The target is a metallo-beta-lactamase domain-containing protein from Flavonifractor plautii: MLEAGGRRLTCLPAPGHTPGQLCFWDESDGILFTGDHVLFDISPNITPWNGMEDALGCYLDSLRTVRGLPARLALPGHRRPGALAPRVDALLEHHARRLDELTAILRARPGSTAYEAAAHMTWNIRSRSWDDFPLAQKWFAVGECIAHLDHLRRQGRLQREQQDGVWHAWAL

The starting design is an 81-residue minibinder: GFDYDNMDDAEFEKFLDVALRPVMNNPELYAKGMAVLGDPDALHDLVYEVIKDPKMKAFYKANKDKVLALFQEMYEYSQSQ

Here is the predicted structure of the unmutated complex.
């Protein structure tokens, strides 16, 4: 329980975007402060973290946990607020489509590395070709791809194999 | 292909793109990079141990400040997401 700005807030763990991500629940006013867990204009970046085996799975579970709250408003750490449940549903559907996209890429290109798979996924970066992506954006795109690969493996939908430290992936 | 002594900023970034692919293609190394991204000393130690190619190791040593500045930009990018 936390008190801030005259509000009594329940701290809710929401691991996914980071291992330590929290939301804060104001039950009296029906407001969920979502930090970077739920954003309305973008999806939060999900990448592997040391000690978090299935970062995307954790994120999706955290979305489902807060979806059950009787929130009248969700307030992100930045950007505009909005209605919690419809946005959670949109984020769940978004990642389901990304997992299907990645599965199709792996079926077309068996044994892809994370870098190769990421190069074929769709990204919301100015319609640039992958070769022209800024390196920082490539890094986080590949991390997102790894998080989706890990989740597919956790679901039993992917096999992987490493050769000299480089991991290759096959859809099952 | 790269002229290590006359590499402009765009050529330097493309060189690092290639050099970082083994890290990006290894989930354990990627996660280690994320864990230390905001700590320049820990990041230096990780980069120095990960690079096996003697030419790349020498390049890193000669360009350490530029490499660490790029990783600092990546860290700042992560904080804005």

The site centers on a helical stretch of the target bearing L135, K138, W139 and F140, flanked by Y115, W167 and the T47 to N50 loop. The binder meets it mainly with helices 1, 2 and 4. All structures and outcomes here are computed predictions, not lab measurements.

Each trial modifies the reference, the best design so far. Changes always name binder residues, and the partners they touch belong to the target.

Trial 1 makes E13Y and V23P in helix 1. E13 touches L135 and hydrogen-bonds to its backbone, while V23 rests on W139. In this variant, predicted recognition of the target is intact, and the reference stays. Y13 has no steady partner and P23 still meets W139, suggesting that the E13 contacts are dispensable.

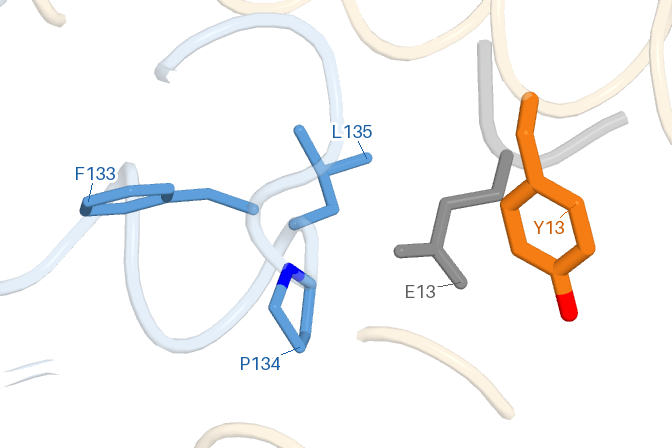
E13Y, with the old side chain gray, the new one orange, and target F133, P134 and L135 blue. These views use one predicted model apiece and draw its polar contacts as dashes; a bond that most other predictions lack is treated as absent in the text.

Trial 2 pairs E13Q with N25R. N25, ending helix 1, hydrogen-bonds to T113 and the backbones of A114, Y115 and W167. The pair is predicted to strongly disfavor complex formation. Q13 leaves L135, and R25 touches T113 and V166 without those bonds. Since losing the E13 contacts is tolerated in trial 1, the likelier cause is that long arginine cannot reproduce asparagine's close network.

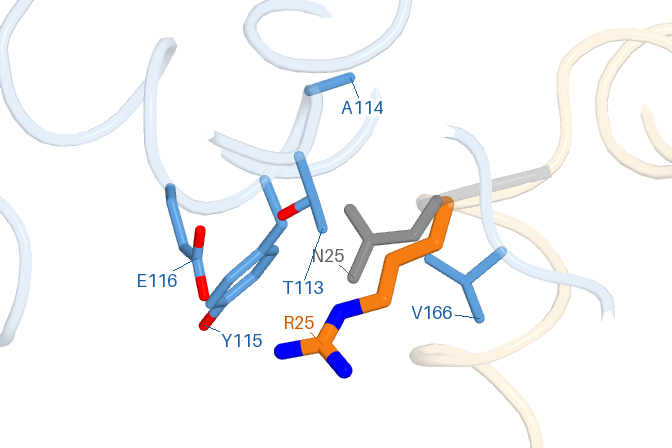
N25R beside target T113, A114, Y115 and V166.

Trial 3 makes R21K and M24R in helix 1. R21 hydrogen-bonds to Y115, and M24 lies against Y115, W139 and V142. Under these changes, the modelled interface becomes far weaker. K21 loses the bond, and R24 keeps methionine's neighbors. A charge in that hydrophobic patch is probably costly, though either change could be responsible.

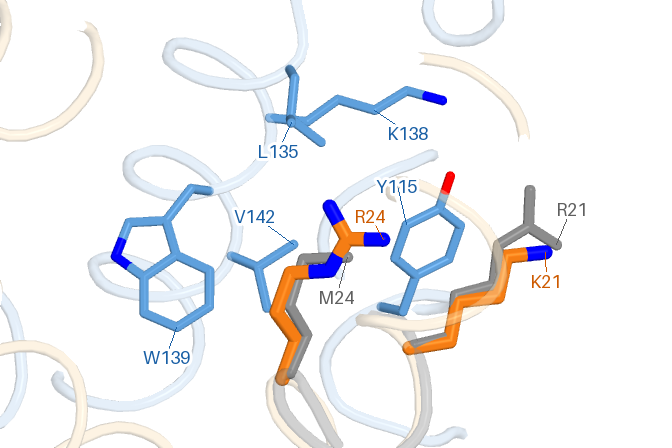
M24R and R21K with target Y115, K138, W139 and V142.

Trial 4 combines L16Y and V23T, whose original side chains touch L135 and W139 respectively. Our model estimates that binding is greatly diminished. Y16 also reaches Y115 and T23 stays on W139, but binder E13 and D17 lose their hydrogen bonds. The larger ring may displace its neighbors, and polar threonine may suit W139 poorly.

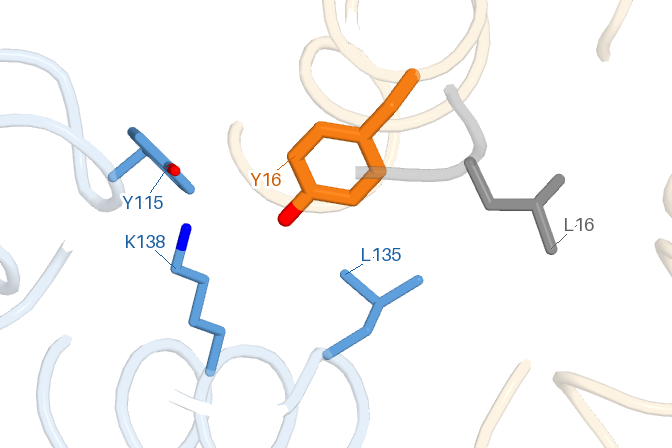
L16Y near target Y115, L135 and K138.

Trial 5 makes Y30L and Q81N. Y30, in helix 2, nestles among T47, P48, W139, G143 and I146 and hydrogen-bonds to W139; terminal Q81 only grazes the target. Introducing both is expected to lower binding. L30 retains P48, W139 and G143 but forms no hydrogen bonds, and N81 remains peripheral. Leucine probably lacks the reach and the hydroxyl this pocket favors.

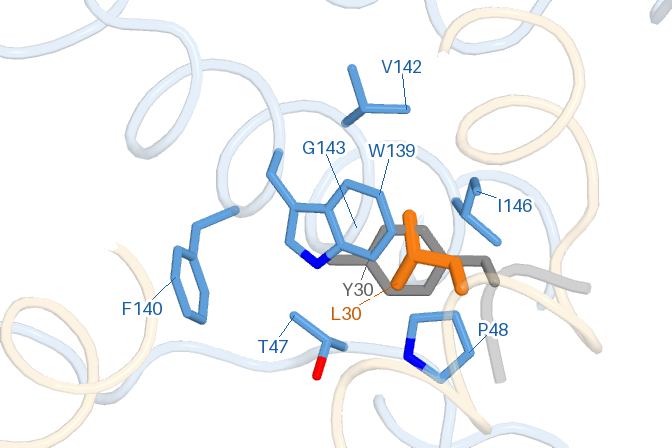
Y30L among target T47, P48, W139, G143 and I146.

Trial 6 tries Y30Q in the same pocket, along with L20G at a helix 1 contact with L135. On the prediction, this is a loss for binding. Q30 touches only W139 and I146, G20 has no steady partner, and binder N25 lets go of T113. Reduced packing and glycine's flexibility could both contribute.

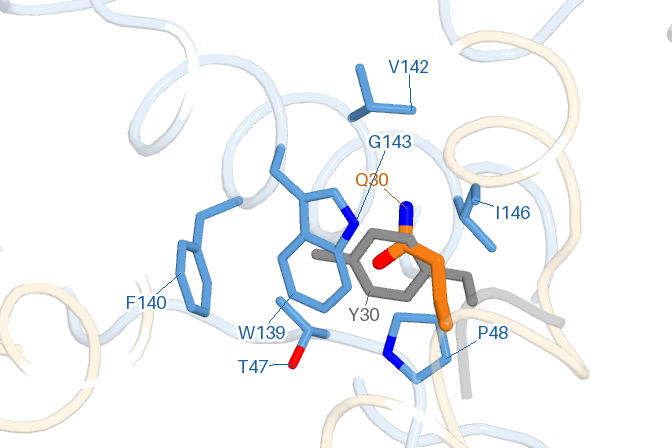
Y30Q with target P48, W139, G143 and I146.

Trial 7 makes D17E and M74I. D17 forms a salt bridge with K138 and a hydrogen bond with Y115; M74, in helix 4, touches A136 and W139. In this variant, predicted recognition is better, and it becomes the reference. E17 keeps those bonds and adds packing against Y115, while I74 adds L135 and F140. Either the longer acid or the branched hydrophobe could improve the fit.

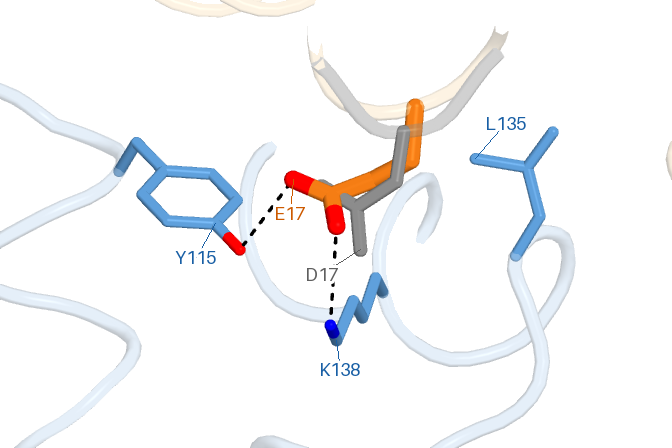
D17E beside target Y115, L135 and K138.

Trial 8 combines A35D and Y77F. A35, in helix 2, has no steady partner, while Y77, in helix 4, lies on A136, Q137 and F140. The pair is predicted to favor complex formation, and both changes join the reference. D35 hydrogen-bonds to target N50, and F77 keeps tyrosine's contacts. The new polar link is a plausible reason, although this trial cannot separate the changes.

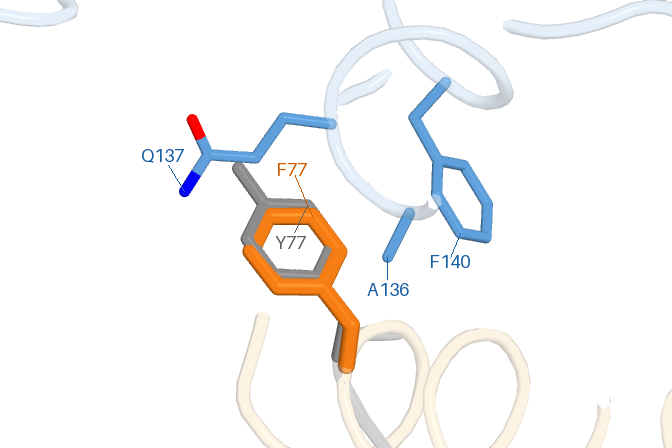
Y77F against target A136, Q137 and F140.

Trial 9 makes R21P and D35Y, at residues that hydrogen-bond to target Y115 and N50 respectively. Under these changes, the computed interface becomes far weaker. Y35 meets W49 and bonds to the N50 backbone, but P21 loses contact, and binder E13 and E17 lose their hydrogen bonds. Proline may distort helix 1 here, though an effect of the bulky tyrosine cannot be excluded.

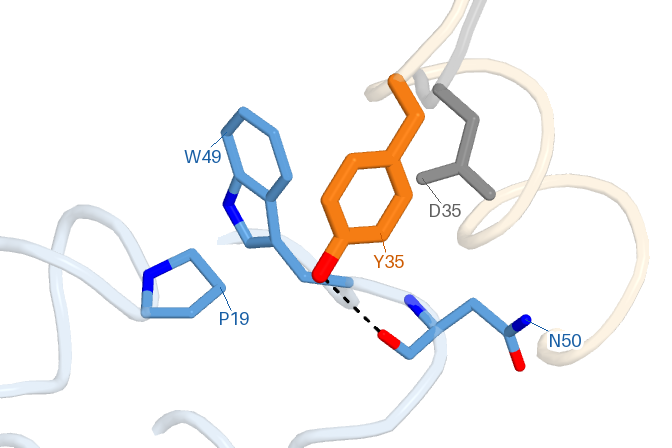
D35Y near target W49 and N50.

Trial 10 pairs L20I with K52V. L20 touches L135, and K52, in a loop, just brushes D164. Our model estimates little change in binding, so the reference stays. I20 keeps L135 and adds W139, while V52 has no steady contact. A similar hydrophobe seems to serve equally well at position 20.

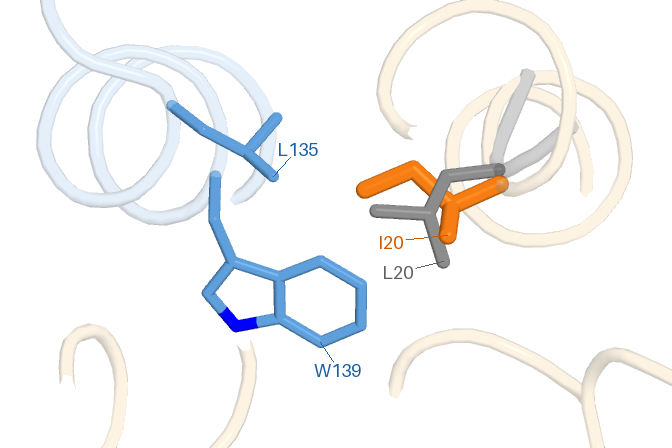
L20I with target L135 and W139.

Trial 11 makes V18E in helix 1 and L43F in helix 3, where neither residue steadily touches the target. Introducing them is expected to leave binding intact, and neither is kept. E18 stays unengaged, F43 reaches W139, and binder R21 loses its bond to Y115. These effects may be small, or may cancel.

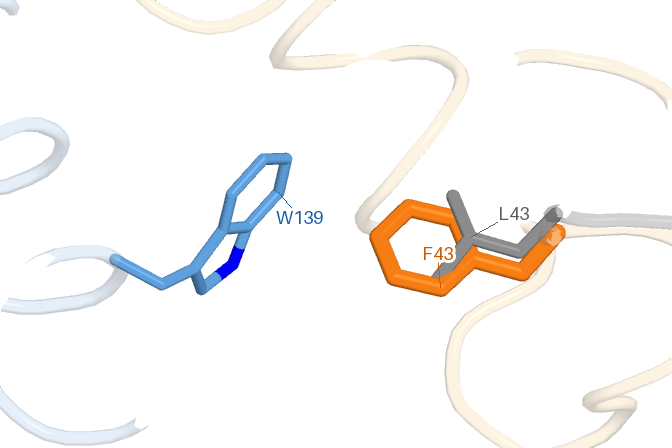
L43F beside target W139.

Trial 12 combines L29K, at a helix 2 position with no steady partner, and F77Y, which restores tyrosine against A136, Q137 and F140. As modelled, this is a non-event for binding, and the reference holds. Contacts at both positions are unchanged. The hydroxyl appears unimportant, which points to A35D as the likelier source of the gain in trial 8.

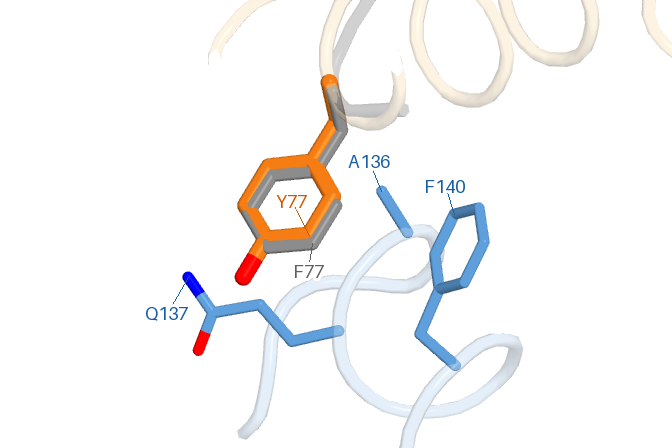
F77Y against target A136, Q137 and F140.

Trial 13 makes K52T, near D164, and I74M, where isoleucine touches L135, A136, W139 and F140. In this variant, predicted recognition is about the same, and the reference stays. T52 has no steady partner, and M74 gives up L135 and F140. That extra packing seems to matter little, making D17E the likelier contributor in trial 7.

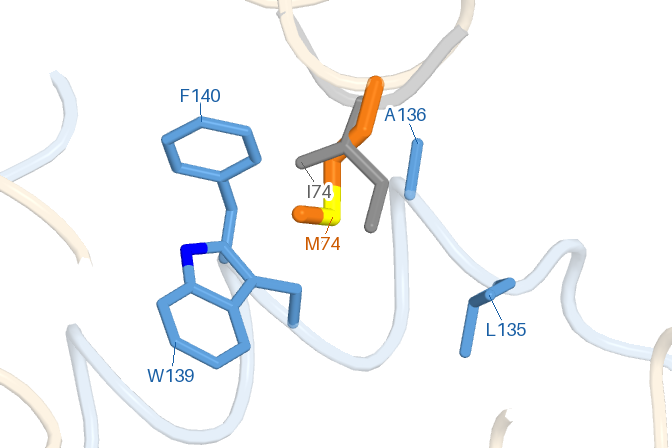
I74M among target L135, A136, W139 and F140.

Trial 14 makes E13D, at the L135 contact, and Y30D, in the pocket beside W139. The pair is predicted to strongly disfavor complex formation. The model cannot place this binder reliably, so no new contacts can be read. A short, charged side chain in a largely nonpolar pocket is the likely problem, in keeping with the other Y30 replacements.

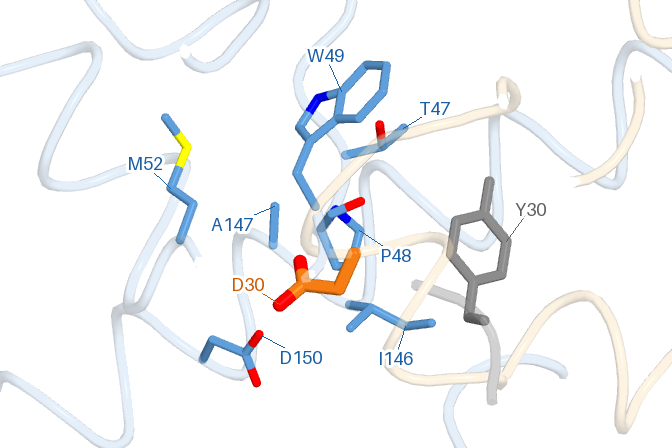
Y30D, overlaid on the reference pose, with target T47, P48, W49 and I146.

Trial 15 pairs L20N with M34E. L20 touches L135, and M34, in helix 2, lies against target W49, W139 and F140. Under these changes, the modelled interface becomes far weaker. The binder docks differently, with N20 at W139 and I146 and E34 lacking a steady partner. Making these hydrophobic positions polar probably undermines the original arrangement.

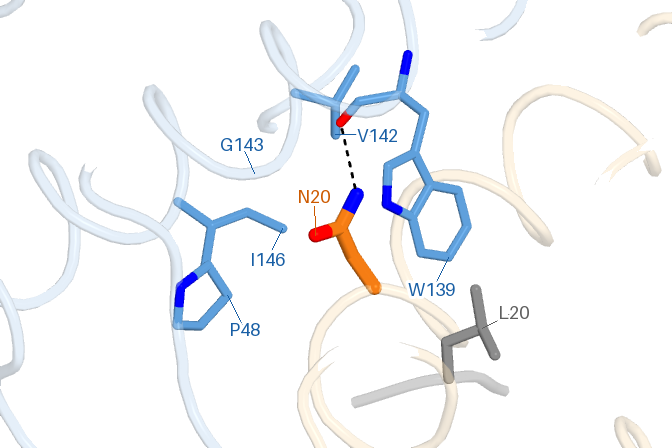
L20N, with the old binder overlaid on the new pose, near target W139, V142 and I146.

Trial 16 makes G33A in helix 2 and K52E, at residues that only skim W139 and D164 respectively. Our model estimates essentially unchanged binding, and neither change is kept. A33 now rests on W139, while E52 has no steady contact. The added methyl group apparently contributes little.

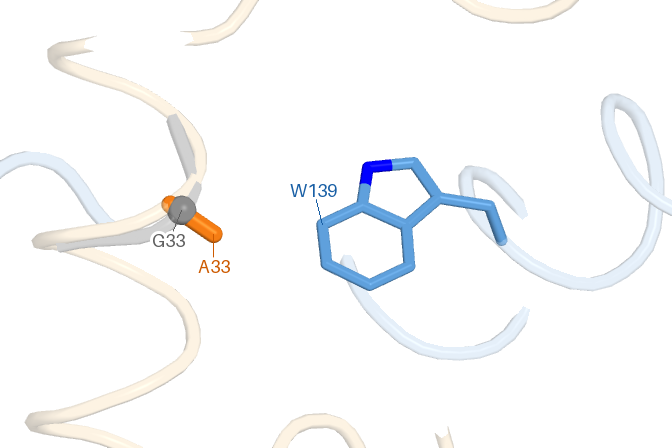
G33A beside target W139.

The best design is that of trial 8, carrying D17E, A35D, M74I and Y77F. Its interface is confidently modelled and predicted to be far better than the starting one.

Its sequence is: GFDYDNMDDAEFEKFLEVALRPVMNNPELYAKGMDVLGDPDALHDLVYEVIKDPKMKAFYKANKDKVLALFQEIYEFSQSQ

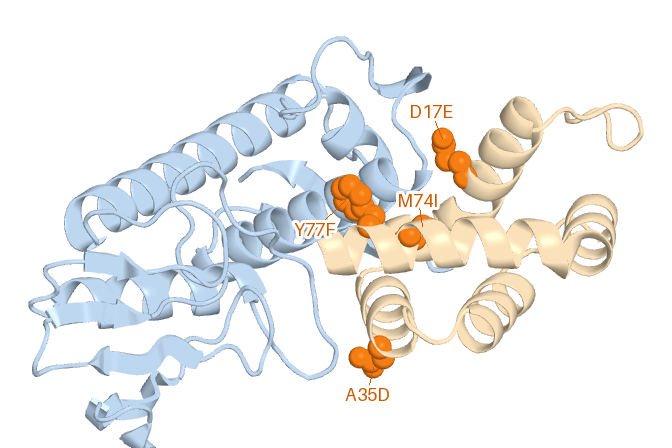
The final complex, with the target pale blue, the binder pale orange, and side chains that differ from the start as orange spheres.

The predictions favor a binder that covers target L135, W139 and F140 with nonpolar side chains, here L16, L20, V23, M24 and M34, and fills the adjoining pocket with Y30. Position 74 accepts isoleucine or methionine, and position 77 phenylalanine or tyrosine. Around this core they favor well-matched polar groups: E17 for target K138 and Y115, R21 for Y115, N25 for T113 and nearby backbone, and D35 for target N50. Binder positions 18, 29 and 52 appear permissive.

Because the changes come in pairs, these assignments remain inferences. With that caution, the predictions argue against charge at 24, 30 or 34, smaller side chains at 30, bulk at 16 or 25, glycine or asparagine at 20, and proline at 21.